# Changing an antibody Fv against Plasmodium 4a-hydroxytetrahydrobiopterin dehydratase

Target dehydratase: MIIFDKNKINTLIPLWNYKIKENCYNYIERKIIFPSFSQAWKFMNEISEHNEKINHHCKYINDYNKVKIKIYTHTLKDITEKDIKLANIIDDTLKNYDHEIKKEKTINK

Starting Fv: VH: QVQLVQSGAEVKKPGASVKVSCKASGYTFTDYSINWVRQAPGQGLEWMGEIRIFYDLIYYDEKFQGRVTMTRDTSISTAYMELSRLRSDDTAVYYCARGDFQGQEGAEYWGQGTTVTVSS VL: DIQMTQSPSFLSASVGDRVTITCRASQSVYSYLAWYQQKPEKAPKRLIYKASTLASGVPSRFSGSGSGTEFTLTISSLQPEDFATYYCQQYVSTFYTFGQGTKLEIK

Folding the sequences together gives this model.
Amino acid sequence: MIIFDKNKINTLIPLWNYKIKENCYNYIERKIIFPSFSQAWKFMNEISEHNEKINHHCKYINDYNKVKIKIYTHTLKDITEKDIKLANIIDDTLKNYDHEIKKEKTINK
Amino acid sequence: QVQLVQSGAEVKKPGASVKVSCKASGYTFTDYSINWVRQAPGQGLEWMGEIRIFYDLIYYDEKFQGRVTMTRDTSISTAYMELSRLRSDDTAVYYCARGDFQGQEGAEYWGQGTTVTVSS
Amino acid sequence: DIQMTQSPSFLSASVGDRVTITCRASQSVYSYLAWYQQKPEKAPKRLIYKASTLASGVPSRFSGSGSGTEFTLTISSLQPEDFATYYCQQYVSTFYTFGQGTKLEIK
């Protein structure tokens, strides 16, 4: 398995944030705001089918129309090609949803 | 300097197969995708599919599903597109084009094109 | 399948003119829309991606706008080297399509 560092992650999946958690494991995270709870839930259901197909899962944190997704490889406590593949699938799926990144980026309607 | 260099022109009979190569240089081949796009004489652009090089993850247009195979050899930074059971309406210029890893930015760099002529 | 329809199919204009080309999608493509320029006997060149982001090295007279189902490419002051065919392309899903093209001739 290949372990990915911050520079490689910023190059390959720039919409994801590289994070370090205390006690030395690393993960990637993406925060998403949907127009409605219904869309947020529909999105999570669609991704859950991919989790099962590739046998690789993530942590979902949902608050109404907001979804935070955290991904890492538990056995290595780090970010591997499995995590990057899931991130790619999530970003592909998000193309079909109206959404915004949960950060102060200026987006004109 | 990013370059995509394609194999030379091909003349084929109906029913044959053709395999077009696309050799990449000037960048990390596995960090990007390769799209295949064709253009029949006097016609517009037609997307055939995309290979995400790192995963060997491939998406085909349904029109070509079952006749097209996209592969890559990372040891020589080369992508391939093979089209089988050729028909005269497969006569076209075939392009490879580099896309970003996530499919967010379209196709930035294009090969010079490979002319495939299918004549009975 | 998402169909992309460009208008006009053919356009004749003078140097210095402001030119607008429209692309309509049969369903929402959000902002996953690129514009390409193709000169005779050459490979396409990307002008715009993500609907409105100007590609590196493309002159600032080119701009893109729109989201959802309707998009425009604008050339603010047409130059002689802008004679070409222009294509829009959606890449919202794993299944991409091009518009039929707009041939721009310069008088």

The target site includes nonpolar F4, L12, I13 and I84, a polar helical face bearing N88, D92 and K95, and a loop from N96 to D98. Numbering is sequential along each chain, and residues without a heavy-chain or light-chain label belong to the target. Every structure and binding outcome here is computed, not measured.

Each round starts from the parent, the best design so far.

## Round 1: heavy-chain Q to P at position 102; light-chain Y to K at 30 and Y to S at 91

Heavy-chain Q102 touches I13 and N88 and hydrogen-bonds to D91. Light-chain Y30 lies along residues K95 to D98, and light-chain Y91 bonds to K95 through its backbone.

Predicted affinity is about the same, so the parent stays. Heavy-chain P102 and light-chain S91 make backbone bonds to K95, while light-chain K30 bonds to the K95 and Y97 backbones, perhaps offsetting lost packing.

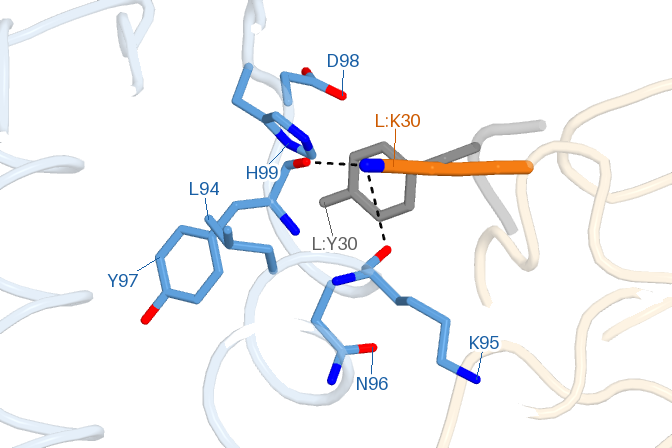
Light-chain Y (gray) to K (orange) at position 30, beside target L94 to H99 (blue). Dashes in these pictures mark polar contacts in a single prediction; a bond that most other predictions lack is treated as absent in the text.

## Round 2: heavy-chain Q to T at position 102

Threonine shortens the side chain that reaches I13, N88 and D91.

After this change, modeled affinity is lower, and no reliable pose emerges. Lost glutamine contacts may not be the whole explanation, since proline is tolerated in the round 1 combination.

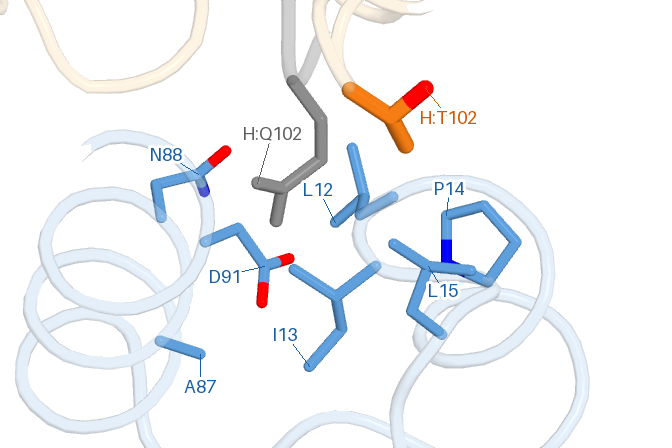
Heavy-chain Q to T at position 102, near target I13, N88 and D91.

## Round 3: heavy-chain F to N at position 54; light-chain Y to A at 30 and Y to F at 96

Heavy-chain F54 rests against I2, F4 and E81. Light-chain Y30 covers the loop, and light-chain Y96 grazes K95.

Relative to the parent, these changes seem to strongly disfavor the modeled complex. The pose is uncertain; removing two contacting rings plausibly costs packing.

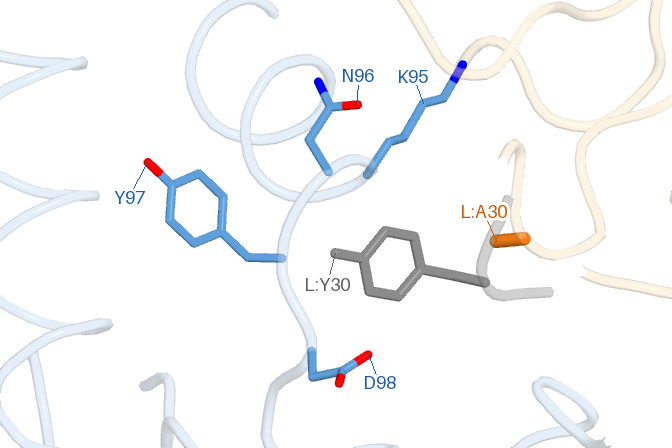
Light-chain Y to A at position 30, beside target K95 to D98.

## Round 4: heavy-chain D to W at position 31 and F to T at 101

Heavy-chain D31 forms a salt bridge with K8 and touches L12. Heavy-chain F101 meets L12, I13 and I84.

The modeled pair appears to greatly enhance binding, and this design becomes the parent. Heavy-chain W31 spreads over K8, T11 and L12, while heavy-chain T101 hydrogen-bonds to the T11 and L12 backbones. The broad indole may more than repay the lost salt bridge, although neither change is tested alone.

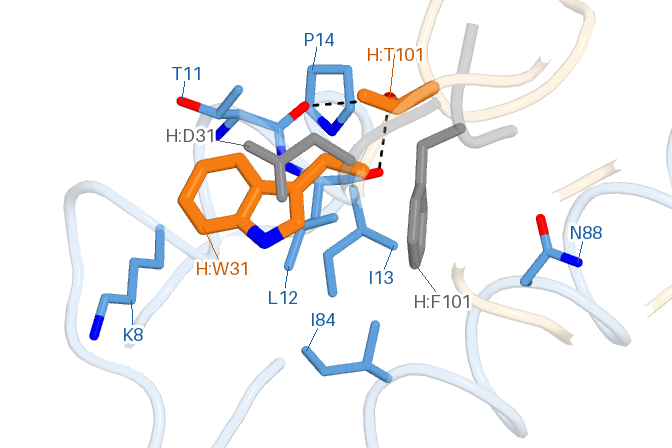
Heavy-chain D to W at position 31 and F to T at 101, near target K8, T11 and L12.

## Round 5: heavy-chain Y to F at position 32, F to N at 54 and Y to F at 55

Heavy-chain Y32 brushes T11, heavy-chain F54 contacts F4, L12, E81 and I84, and heavy-chain Y55 meets K85 and N88.

The predicted outcome is a large loss of affinity, without a dependable pose. As in round 3, polar asparagine may suit this largely nonpolar patch poorly.

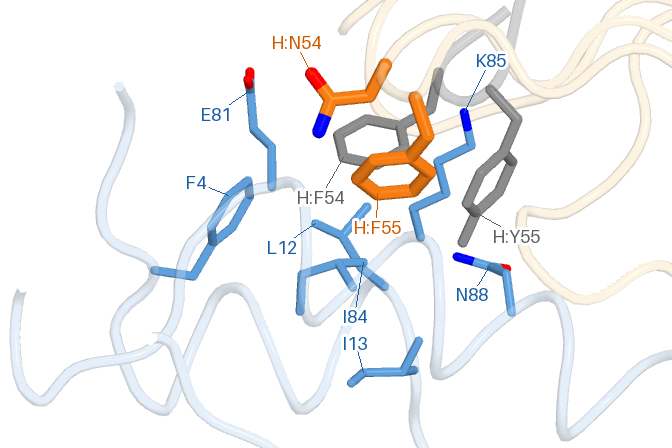
Heavy-chain F to N at position 54 and Y to F at 55, near target F4, I84 and K85.

## Round 6: heavy-chain Y to V at position 55; light-chain Y to R at 30

Heavy-chain Y55 leans on K85 and N88. Light-chain Y30 covers the loop and bonds to the N96 backbone.

Afterward, computed affinity is lower. Heavy-chain V55 touches I84 and K85, and light-chain R30 keeps the loop packing while adding a salt bridge to D98. These contacts do not explain the decline.

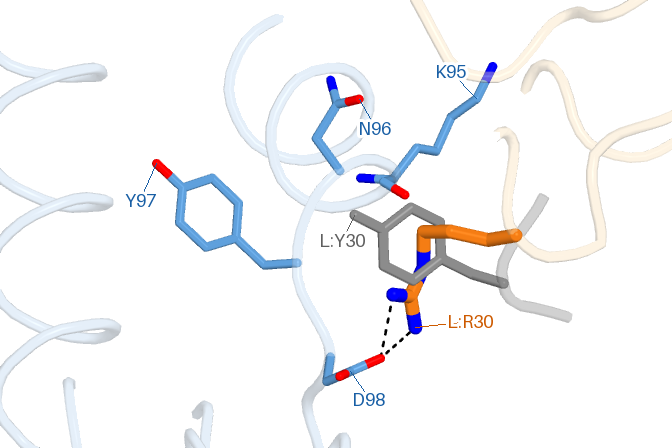
Light-chain Y to R at position 30, beside target K95 to D98.

## Round 7: heavy-chain F to L at position 54

Leucine replaces the ring lying against F4, L12, E81 and I84.

Compared with the parent, this is predicted to strongly disfavor complex formation. Heavy-chain L54 reaches only F4, and heavy-chain T101 loses its T11 bond and L12 packing. The smaller side chain probably underfills the space in this parent.

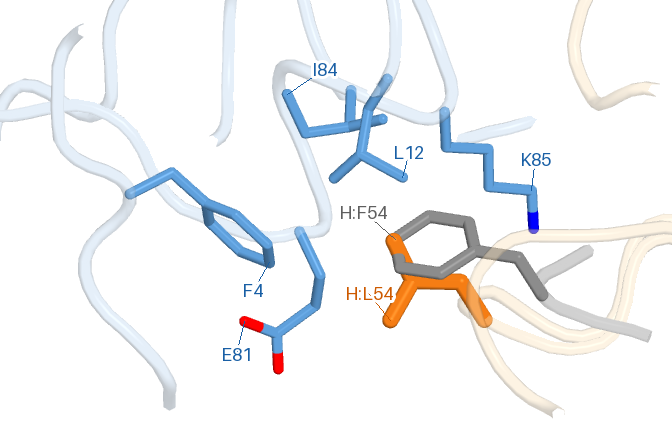
Heavy-chain F to L at position 54, near target F4, L12, E81 and I84.

## Round 8: heavy-chain Y to L at position 32; light-chain V to L at 92

Heavy-chain Y32 scarcely reaches T11, while light-chain V92 sits against K95.

In the model, the two leucines appear to impair binding severely. With no trustworthy pose, the cause remains open.

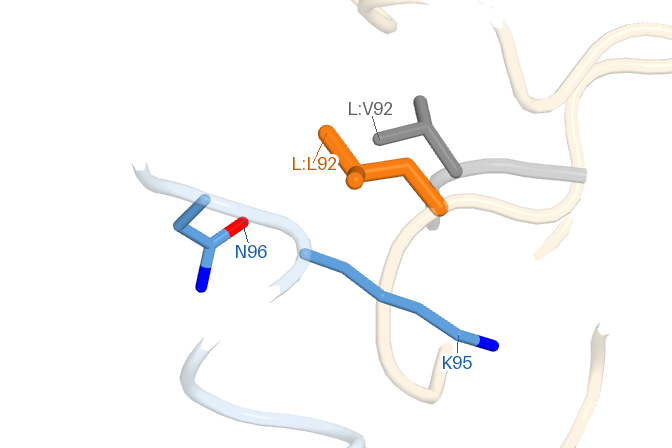
Light-chain V to L at position 92, beside target K95 and N96.

## Round 9: light-chain Y to E at position 30, Y to E at 32 and Y to W at 91

Light-chain Y30 covers the loop, and light-chain Y32 and Y91 engage K95.

A large loss of affinity is predicted, and the pose is unresolved. The glutamates may sacrifice aromatic packing and repel D98, or the tryptophan may crowd the site.

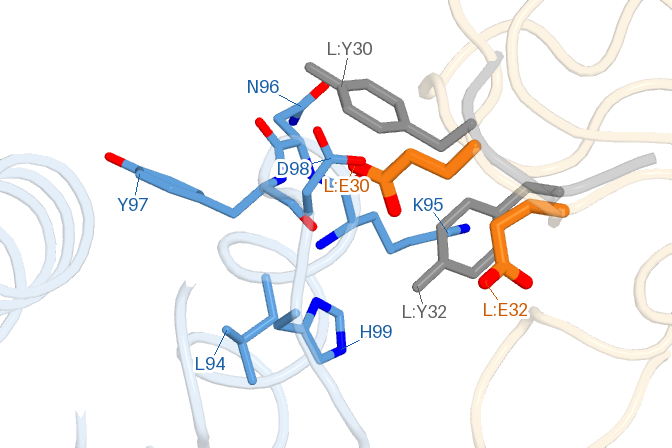
Light-chain Y to E at positions 30 and 32, overlaid on the parent's pose beside target L94 to H99.

## Round 10: heavy-chain Y to V at position 55 and T to F at 101; light-chain F to P at 95

Heavy-chain Y55 touches K85 and N88, and heavy-chain T101 bonds to T11 and L12. Light-chain F95 has no lasting target contact.

After these changes, expected affinity is higher, and all three carry forward. Heavy-chain V55 meets I84 and K85. The restored heavy-chain F101 contacts L12, I13 and I84, and its backbone bonds to N88. Nonpolar packing may help, though light-chain P95, still without steady contact, could act through loop shape.

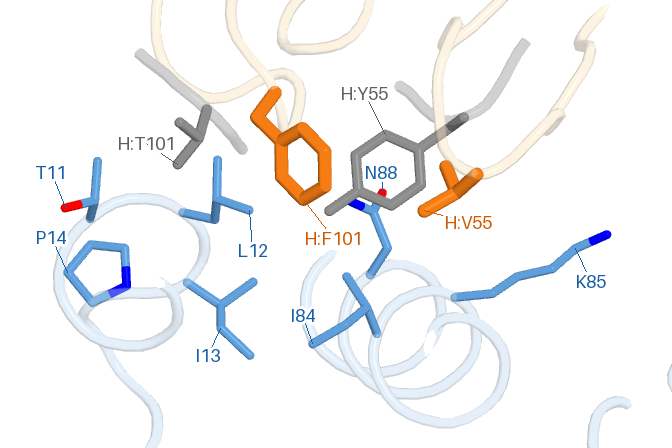
Heavy-chain Y to V at position 55 and T to F at 101, near target L12, I84 and K85.

## Round 11: heavy-chain R to K at position 52; light-chain Y to K at 30 and V to L at 92

Heavy-chain R52 bonds to N88 and pairs with D92, close to the like charge of K95. Light-chain Y30 covers the loop, and light-chain V92 touches K95 and N96.

Against the parent, this set seems to sharply disfavor the computed complex. Heavy-chain K52 keeps both bonds, light-chain K30 trades packing for bonds to the target backbone, and light-chain L92 touches only K95. Reduced packing, here and at I13, may be responsible.

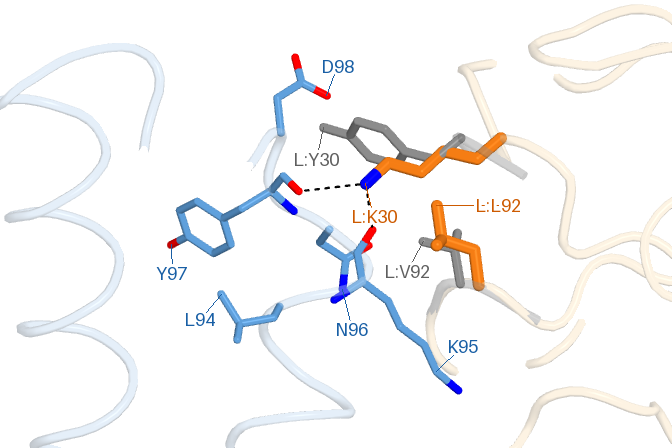
Light-chain Y to K at position 30 and V to L at 92, beside target L94 to D98.

## Round 12: heavy-chain R to L at position 52

Leucine replaces the arginine that engages N88 and D92.

This single change appears to greatly impair modeled binding. Heavy-chain L52 merely rests on N88; the salt bridge disappears, as do hydrogen bonds from heavy-chain Y59 to D92 and heavy-chain Q102 to D91. This acidic patch probably needs a positive partner.

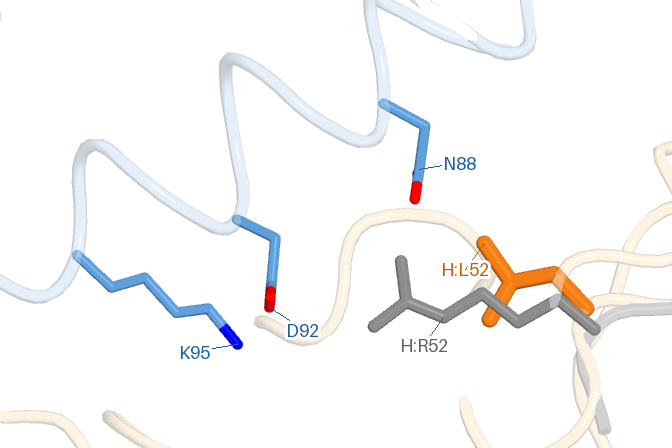
Heavy-chain R to L at position 52, near target N88, D92 and K95.

## Round 13: heavy-chain R to H at position 52 and F to M at 101

Heavy-chain R52 pairs with D92, and heavy-chain F101 covers L12, I13 and I84.

The prediction is a large loss of affinity, with no credible pose. Histidine, shorter and mostly neutral, is unlikely to preserve the salt bridge; methionine's share is unknown.

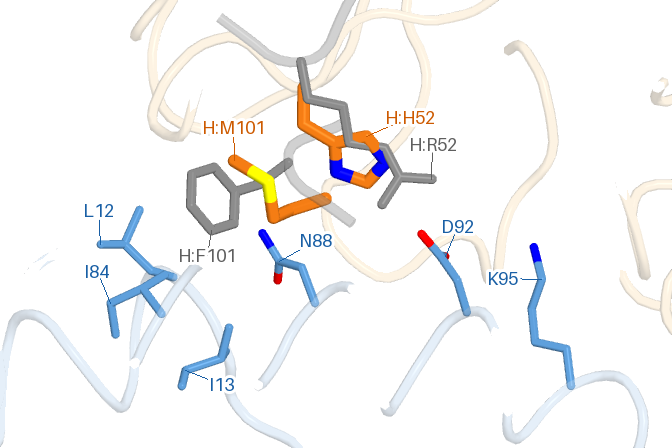
Heavy-chain R to H at position 52 and F to M at 101, near target L12, I84 and D92.

## Round 14: heavy-chain F to L at position 54

In the current parent, heavy-chain F54 contacts I2, F4 and E81.

With leucine, predicted affinity is higher, and this design becomes the parent. Heavy-chain L54 reaches both F4 and L12, while the heavy-chain D56 backbone gains a bond to K85. The contrast with round 7 suggests that the round 10 changes create surroundings in which leucine fits.

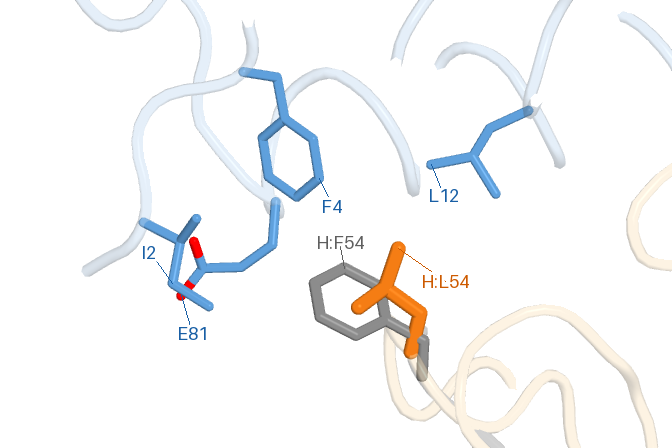
Heavy-chain F to L at position 54, near target I2, F4, L12 and E81.

## Round 15: heavy-chain G to Y at position 103; light-chain Q to H at 27 and V to D at 92

The heavy-chain G103 backbone bonds to K95. Light-chain Q27 skims N96, and light-chain V92 touches K95 and N96.

Relative to the parent, these changes are expected to strongly disfavor association. The pose shifts: heavy-chain Y103 only grazes T11 and L12, light-chain H27 lacks steady contact, and light-chain D92 makes a backbone bond to K95. Tyrosine may be too bulky for the glycine's place.

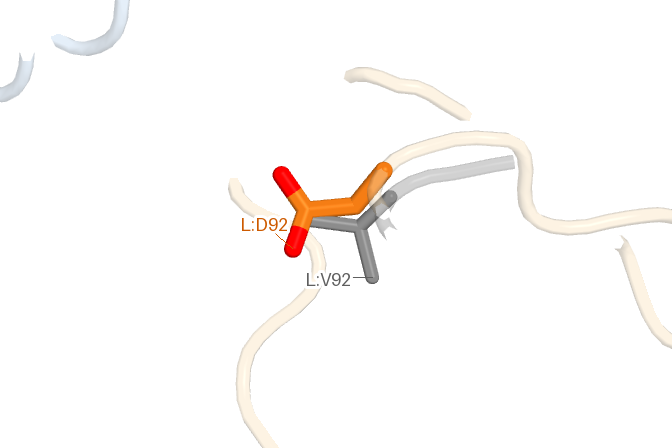
Light-chain V to D at position 92, with the parent overlaid on the variant's pose and no target residue close enough to draw.

## Round 16: heavy-chain R to Y at position 52; light-chain Y to E at 32

Heavy-chain R52 pairs with D92, and light-chain Y32 lies against K95.

The modeled pair appears to impair binding severely, leaving no clear pose. Loss of the salt bridge is again a plausible contributor.

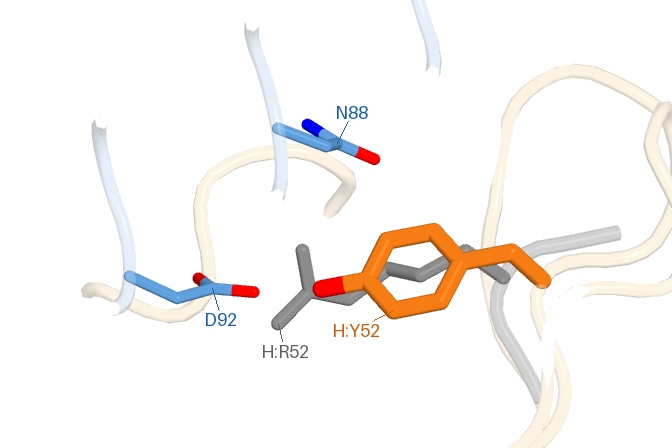
Heavy-chain R to Y at position 52, overlaid on the parent's pose near target N88 and D92.

## The changes carried forward

The best design comes from round 14: VH: QVQLVQSGAEVKKPGASVKVSCKASGYTFTWYSINWVRQAPGQGLEWMGEIRILVDLIYYDEKFQGRVTMTRDTSISTAYMELSRLRSDDTAVYYCARGDFQGQEGAEYWGQGTTVTVSS VL: DIQMTQSPSFLSASVGDRVTITCRASQSVYSYLAWYQQKPEKAPKRLIYKASTLASGVPSRFSGSGSGTEFTLTISSLQPEDFATYYCQQYVSTPYTFGQGTKLEIK

It carries heavy-chain W31, L54 and V55 and light-chain P95. Its interface is confidently modeled, and its predicted binding is far better than the starting design's.

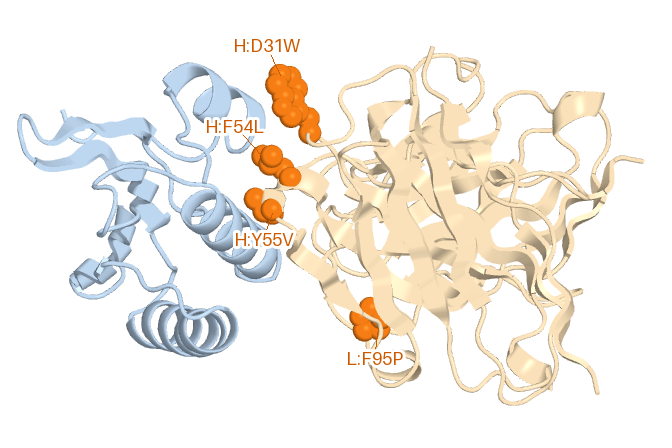
The final complex, with the target pale blue, the Fv pale orange and side chains differing from the start as orange spheres.

The predictions favor nonpolar side chains over F4, L12 and I84: broad rings at heavy-chain 31 and 101, with leucine and valine at heavy-chain 54 and 55. These are best treated as a set, because leucine's benefit depends on the rest of the design.

On the polar face, they favor heavy-chain R52 and Y59 opposite D92, glutamine over threonine at heavy-chain 102, heavy-chain G103 and light-chain Y32 and V92 around K95, and light-chain Y30 along the loop. They argue most directly against removing the positive charge at heavy-chain 52. Combined changes also caution against asparagine at heavy-chain 54, bulk at heavy-chain 103, leucine at light-chain 92 and acidic light-chain residues around K95.